Editing a nanobody against a Cobetia helix-turn-helix protein

The target was an HTH araC/xylS-type domain-containing protein from Cobetia. Its site comprised several helices and neighbouring loops, with a mixture of charged, polar and hydrophobic side chains.

Target sequence: MISECLAARPAQTDAGERHPPRETADWKETLEDWIHNGEVAYQSQAEIAARLGMSVRQLQRRYRDAYGQTMTQDLRRRQLVRAAHLLQDRNVTVEAAAEMAGYRSAANFATAFRRQFGVPPSQRPVIDNSAV

Starting nanobody (VHH) sequence: EVQLVESGGGLVQAGESLRLSCAASGSVSGIDYWGWYRQPPGKQREGVAAILSNGRTHYAESVKGRFAISKANAKNTVYLQMNSLRPEDTAVYYCKVLRGFDFYWGQGTQVTVSS

Folding the sequences together gives this model.
Amino acid sequence: MISECLAARPAQTDAGERHPPRETADWKETLEDWIHNGEVAYQSQAEIAARLGMSVRQLQRRYRDAYGQTMTQDLRRRQLVRAAHLLQDRNVTVEAAAEMAGYRSAANFATAFRRQFGVPPSQRPVIDNSAV
Amino acid sequence: EVQLVESGGGLVQAGESLRLSCAASGSVSGIDYWGWYRQPPGKQREGVAAILSNGRTHYAESVKGRFAISKANAKNTVYLQMNSLRPEDTAVYYCKVLRGFDFYWGQGTQVTVSS
């Protein structure tokens, strides 16, 4: 699933009105680009699905098939990595990091963070980019 | 890529005000965190203020009530209004943004506050 190097899709040629249709995996590469560029960080799965031209149920099924886990779980995992990187700056409070990861409860954020990284967010662990 | 340019630094007297600007260009869609940082002479860089895409702001305790961060979305520009400046605020001030999983830094602008 995860795009190597998060490379942009090759530009479509404009050699005529009949551009080759994108392959069935184009939704995946498009979504990865949006995630990488921060374009969907605050959008619901329904909004994302609509932008991809499919239903929420179809997106969720395709995501599970392609990634081996639910879209909810994987996007949450990715947002926790972002939060951990933000926490390296002492200017960012644990509350702010929780908000950036989409949590309304600092307690729920701390529980999820500890599950993923093995320590509470208040310890501000150093993680590498390979945890993405 | 995102490029950041800070401006508005300079030499001022204690008690005066300055307004810093940080203009973002390039691939600016999707930025959801804007922060101001400073590096005082001989010290480590420290966070000063931040603003999130939902409008919430955060401040270092040492600047609360004196500094205000704001953002002009249409201009892709974040500002730091610095009032009641003190010699201890002397530093190079940097802008930082997060887009997706990448942080981008500006080059910094010098603020010097004389007594």
């Amino acid at each position: 699933m995860i795009s190597e190097c998060l490379a942009a899709r090759p530009a479509q040629t404009d050699a005529g009105e009949r551009h080759p249709p994108r392959e069935t995996a184009d939704w995946k590469e498009t979504l990865e680009d949006w995630i990488h560029n921060g374009e969907v960080a605050y959008q619901s799965q329904a909004e994302i699905a609509a932008r991809l031209g499919m239903s929420v149920r179809q997106l969720q099924r395709r995501y599970r098939d392609a990634y081996g886990q639910t879209m909810t779980q994987d996007l949450r995992r990715r947002q926790l990595v972002r939060a951990a990187h933000l926490l390296q700056d002492r200017n960012v409070t644990v509350e702010a990091a929780a908000e950036m990861a989409g949590y309304r409860s600092a307690a729920n954020f701390a529980t999820a963070f500890r599950r993923q990284f093995g320590v509470p967010p208040s310890q501000r662990p150093v993680i590498d980019n390979s945890a993405v | 890529e995102v490029q950041l340019v800070e401006s508005g630094g300079g030499l001022v007297q204690a008690g005066e005000s300055l307004r810093l600007s940080c203009a973002a260009s390039g691939s600016v869609s999707g930025i959801d965190y804007w922060g101001w940082y400073r590096q005082p002479p001989g010290k480590q860089r420290e966070g000063v203020a931040a603003i999130l895409s939902n409008g919430r702001t955060h401040y270092a305790e040492s600047v609360k009530g004196r500094f205000a961060i704001s953002k002009a979305n249409a201009k892709n520009t974040v500002y730091l209004q610095m009032n009641s400046l003190r010699p201890e605020d002397t530093a190079v001030y940097y802008c930082k943004v997060l887009r997706g999983f990448d942080f981008y830094w500006g080059q910094g602008t010098q603020v010097t506050v004389s007594s």

Nothing was measured experimentally; all structures and binding effects were computational predictions. Numbering runs sequentially along each chain, without an antibody scheme, and residues belong to the nanobody unless marked as the target's.

In the starting model, CDR1 paired Asp32 with target Arg82 and laid Tyr33 against target Leu86 and Val92. CDR2 reached target Glu99 and Met100, CDR3 spanned target Asn37, Arg82 and Leu86, and the framework met target Asp89 and Asn91. Each step was compared with the baseline, the best design up to that point.

Step 1 made G100K and F103G in CDR3. Predicted binding by this variant trailed the baseline's by far. Gly100 had hydrogen bonded through its backbone to target Arg82, and Phe103 had rested on target His85 and Leu86. The variant could not be placed reliably. Crowding by the lysine or loss of the aromatic ring could have been responsible.

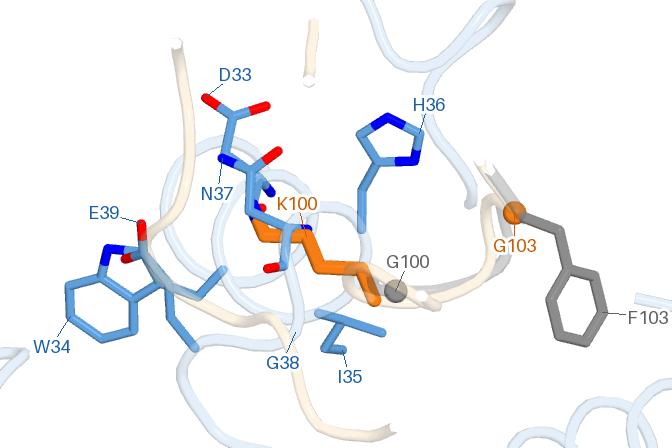
G100K and F103G are overlaid on the earlier pose near target His36, Asn37 and Glu39, with old side chains gray, new ones orange and target residues blue. Only one of the repeated predictions is pictured each time, with dashes for its possible hydrogen bonds; some don't hold up in repeat predictions, and the text doesn't count them.

Step 2 combined V28T in CDR1 with T57A in CDR2. The computed outcome for engagement of the target was an improvement, and both edits entered the baseline. Neither position held a steady target contact before or after, so local contacts did not explain the gain. Elsewhere, His58 gained a hydrogen bond to target Glu99 and Leu98 settled against target Arg82 and Met100, while Leu52 left target Met100 and Lys96 lost its salt bridge to target Asp89. The edits may have acted indirectly through loop shape.

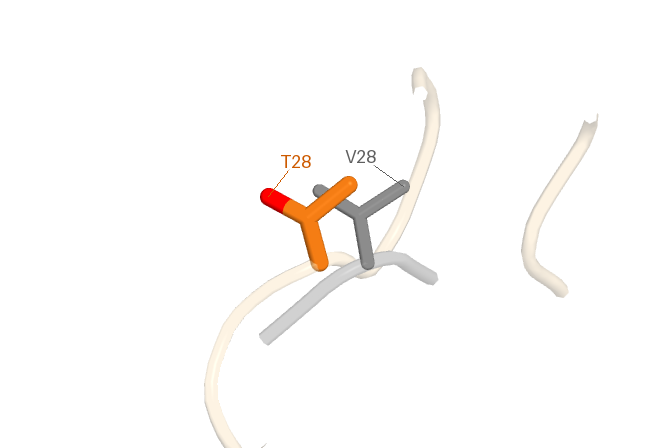
V28T is shown with no target residue near enough to draw.

Step 3 swapped in G100I, which left the nanobody a much weaker predicted binder. No dependable pose replaced the one in which Gly100 had bonded to target Arg82. Glycine fits spaces and backbone angles that larger residues cannot, which could account for both this result and the earlier one with lysine.

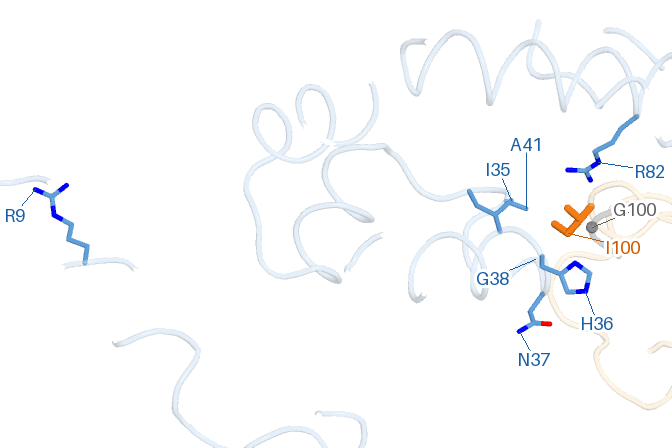
G100I is shown among target Ile35, His36, Asn37 and Arg82.

Step 4 paired G30L in CDR1 with S53V in CDR2. In a word, the prediction was worse. Leu30 leaned on target Glu39, which glycine had only grazed, and Val53 lay against target Tyr42 without serine's hydrogen bond. His58 also lost its bond to target Glu99. Placing hydrocarbon beside polar groups plausibly cost more than the added contact returned.

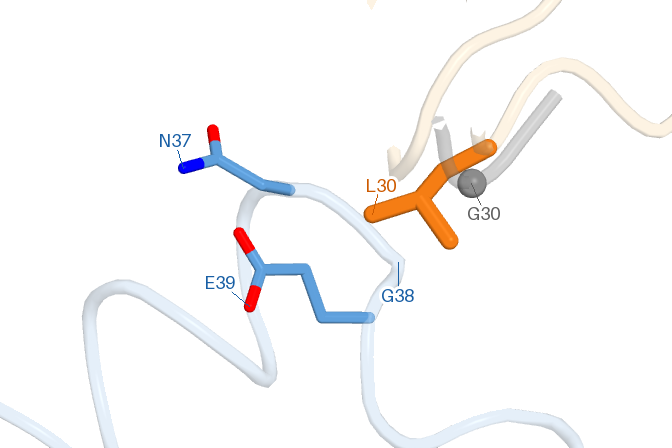
G30L is shown beside target Asn37, Gly38 and Glu39.

Step 5 introduced Y33R and S53A. Modelled binding with these edits worsened sharply. Tyr33 had covered target Leu86 and Ser53 had hydrogen bonded to target Tyr42, but the variant found no convincing placement. Arginine brought charge to a hydrophobic patch and alanine removed a hydroxyl, so either could have contributed.

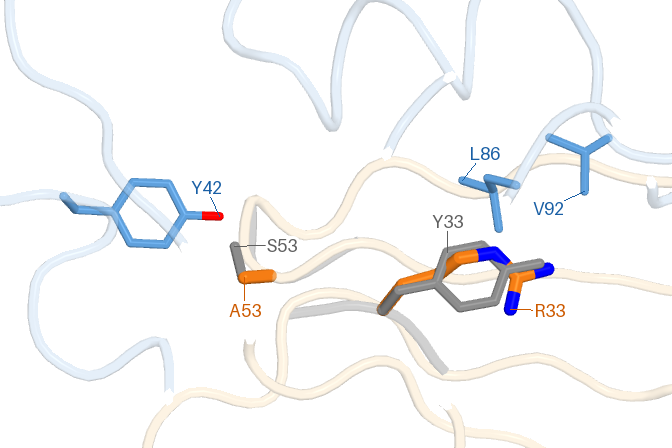
Y33R and S53A are overlaid on the earlier pose near target Tyr42, Leu86 and Val92.

Step 6 made L98F and R99K in CDR3. The computed expectation was that they strengthened binding greatly, and both were carried forward. Where Leu98 had touched target Arg82 and Met100, Phe98 spread across target Arg82, His85 and Leu86. Lys99 stayed against target Asn37 and bonded to its backbone, though without arginine's salt bridge to target Glu39. The broad ring probably covered this helix face more fully, but the two edits were not tested separately.

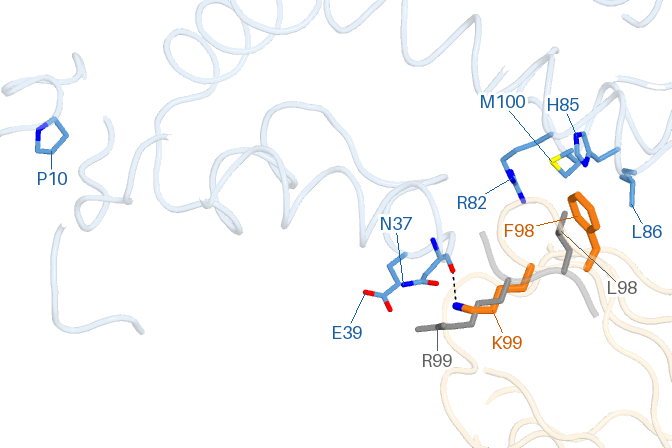
L98F and R99K are shown with target Asn37, Glu39, Arg82, His85 and Leu86.

Step 7 tried H58M in CDR2. Predicted binding by the variant resembled that of the baseline, so histidine stayed. Methionine nestled against target Ala96, which histidine had only brushed. Closer contact with so small a side chain apparently offered little net benefit.

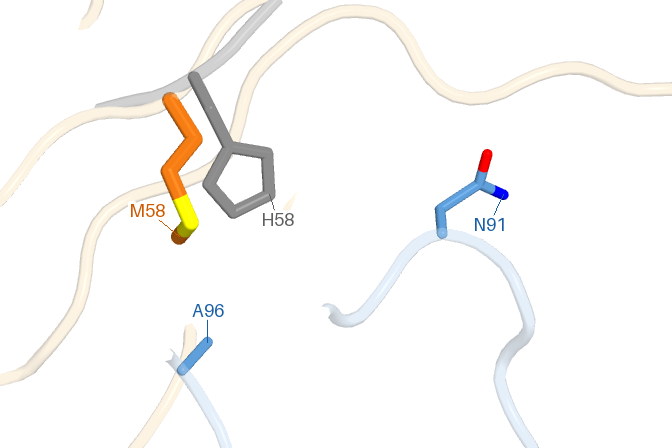
H58M is shown near target Asn91 and Ala96.

Step 8 made Y33Q alone. The predicted outcome for target engagement was a large loss. Tyrosine had lain across target Leu86 and Val92, whereas the glutamine variant had no trustworthy pose. This single edit suggested that a flexible polar amide could not replace a broad ring on that hydrophobic surface.

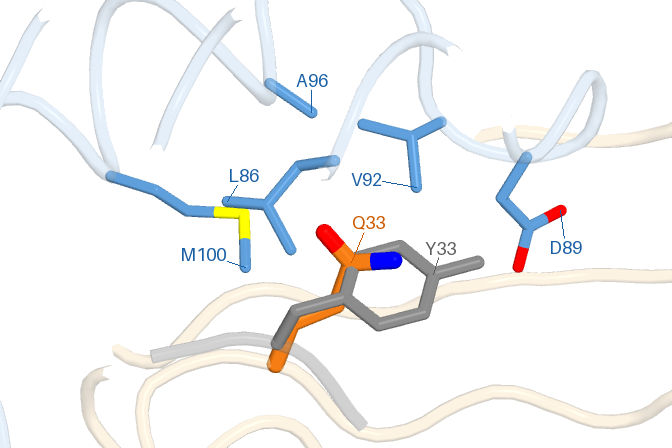
Y33Q is shown with target Leu86, Val92 and Met100.

Step 9 swapped in D32N and F98R, leaving a far weaker binder in the prediction. Asp32 had formed a salt bridge with target Arg82 and a hydrogen bond with target Tyr42, while Phe98 had covered target Arg82, His85 and Leu86. The variant's placement was uncertain. Removing a negative charge and adding a positive one near the same target arginine probably spoiled the charge balance, besides sacrificing the ring.

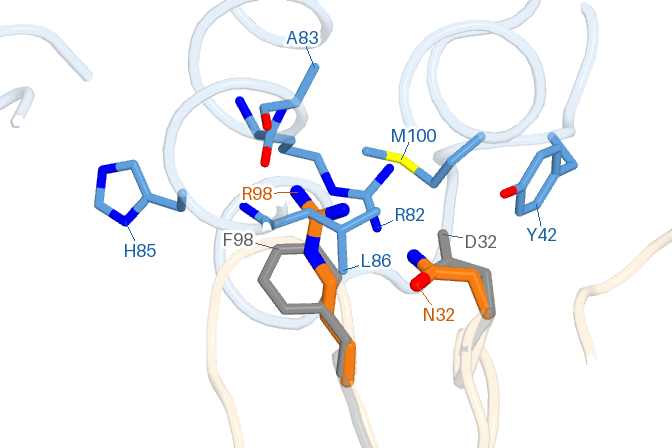
D32N and F98R are overlaid on the earlier pose near target Tyr42, Arg82 and Leu86.

Step 10 added a hydroxyl through F98Y. Summed up in a word, predicted binding was better, and Tyr98 joined the baseline. The ring kept target Leu86 but exchanged target Arg82 and His85 for contact and a hydrogen bond with target Asp89. The pose shifted too: Tyr33 left target Leu86, reached target Met100 and formed hydrogen bonds with target Asn91. Tyrosine seemed to suit this border between hydrophobic and acidic surface, although the rearrangement may have supplied part of the gain.

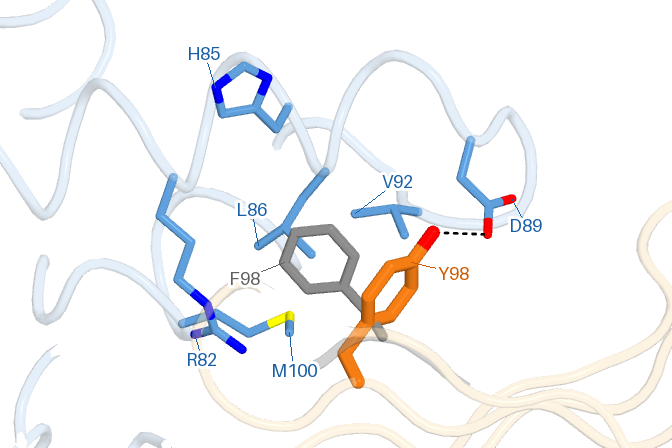
F98Y is shown with target Arg82, His85, Leu86 and Asp89.

Step 11 combined Y98Q and D102H in CDR3. Computed binding with them worsened greatly. Gln98 only skimmed the target and lacked the bond to target Asp89. His102 bonded to target Asn37, whereas Asp102 had bonded to target His36. The pose moved, and Tyr33 lost its bonds to target Asn91. The new contacts apparently could not make up for the disrupted network.

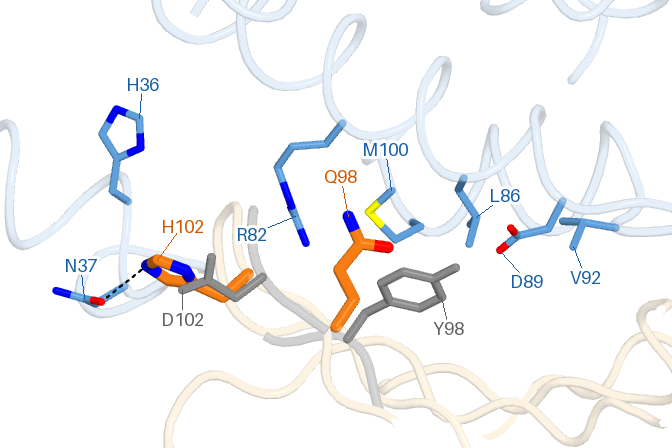
Y98Q and D102H are shown with target His36, Asn37, Leu86 and Asp89.

Step 12 made D32M and D102S. The expectation from modelling was that they weakened binding severely. Met32 rested on target Arg82 and Met100, but lost aspartate's salt bridge and its hydrogen bond to target Tyr42. Ser102 let go of target His36 and found no steady partner, and the pose shifted. Hydrophobic contact seemed a poor substitute for these polar links, though each edit's share was unresolved.

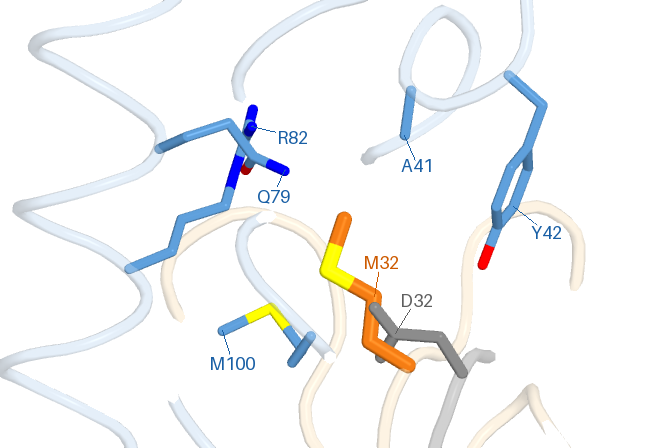
D32M is shown with target Tyr42, Arg82 and Met100.

Step 13 introduced Y33V and, in CDR3, K96H. Predicted binding by this variant fell far behind the baseline's. Tyr33 had engaged target Asn91, Val92 and Met100, and Lys96 had by then regained its salt bridge with target Asp89. No credible pose emerged. Valine lacks tyrosine's reach and hydroxyl, and histidine is shorter than lysine and mostly neutral, so both sets of contacts may have suffered.

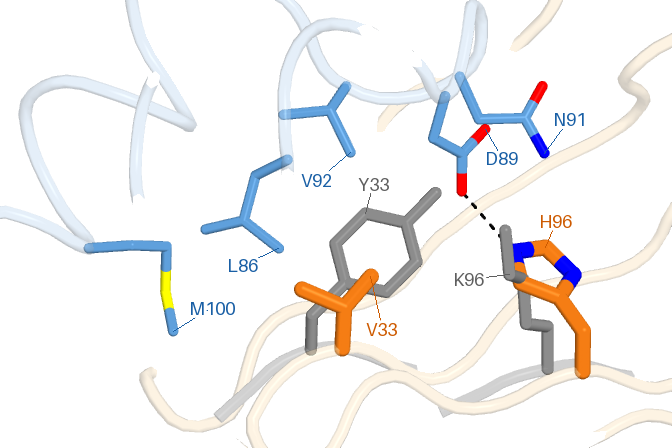
Y33V and K96H are shown with target Asp89, Asn91, Val92 and Met100.

Step 14 paired Y98E with F101Y in CDR3. The modelled outcome for engagement was a heavy loss, with no reliable placement. Tyr98 had bonded to target Asp89, which glutamate would be expected to repel. Phe101 had sat against target Ile35, His36 and Arg82, where an added hydroxyl might have fitted poorly, but its own effect remained unknown.

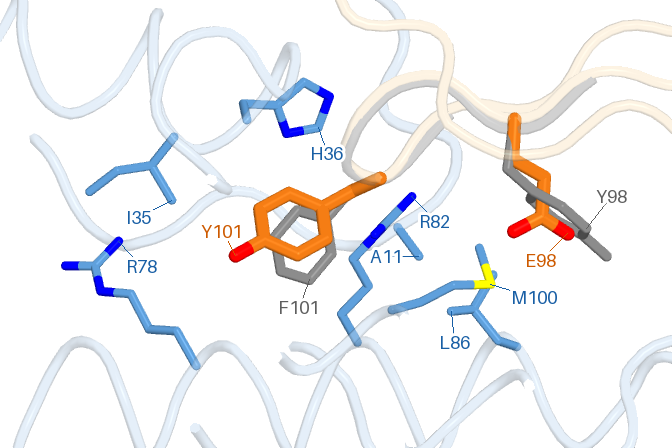
Y98E and F101Y are overlaid on the earlier pose near target Ile35, His36, Arg82 and Leu86.

Step 15 swapped in Y33F and Y98L, which left the nanobody a much weaker predicted binder. Phe33 contacted target Leu86 and Val92 but lost tyrosine's hydrogen bonds to target Asn91. Leu98 only grazed target Arg82 and Met100, and framework residues Trp36, Tyr37 and Ala49 also lost contacts with target Asn91. Hydrophobic character alone appeared insufficient for this pair of positions.

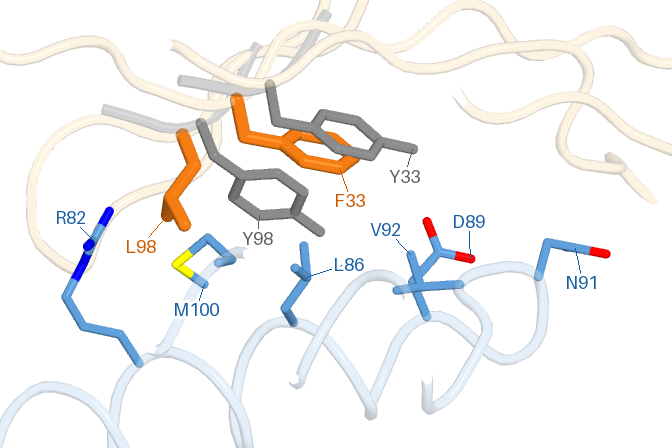
Y33F and Y98L are shown with target Leu86, Asp89, Asn91 and Val92.

The best design overall came from step 10 and carried V28T, T57A, L98Y and R99K relative to the start. Its predicted binding was far better than the starting nanobody's, and its interface was modelled with confidence.

Final sequence: EVQLVESGGGLVQAGESLRLSCAASGSTSGIDYWGWYRQPPGKQREGVAAILSNGRAHYAESVKGRFAISKANAKNTVYLQMNSLRPEDTAVYYCKVYKGFDFYWGQGTQVTVSS

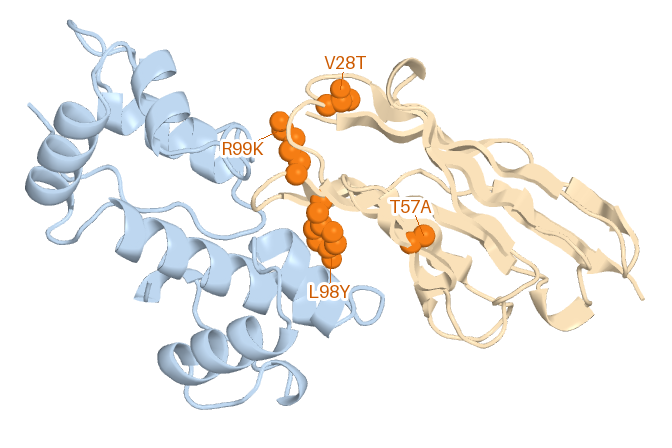
The whole final complex is shown with the target pale blue, the nanobody pale orange and side chains that differ from the start as orange spheres.

Against this target, the predictions favored tyrosines at positions 33 and 98, with rings covering target Leu86, Val92 and Met100 and hydroxyls reaching target Asn91 and Asp89. They favored designs that kept complementary charges: Asp32 opposite target Arg82, Lys96 opposite target Asp89, and Lys99, which in the final model reached target Glu39. Further along CDR3, the preferred arrangement had glycine at 100, Phe101 against target Ile35 and Arg82, and Asp102 bonded to target His36. Single edits supported Tyr33, Tyr98 and Gly100, while the other preferences rested on paired edits and contacts. The predictions argued against bulk at 100, charged or non-aromatic side chains at 33 and 98, and trading hydrogen bonds or salt bridges for hydrophobic contact alone.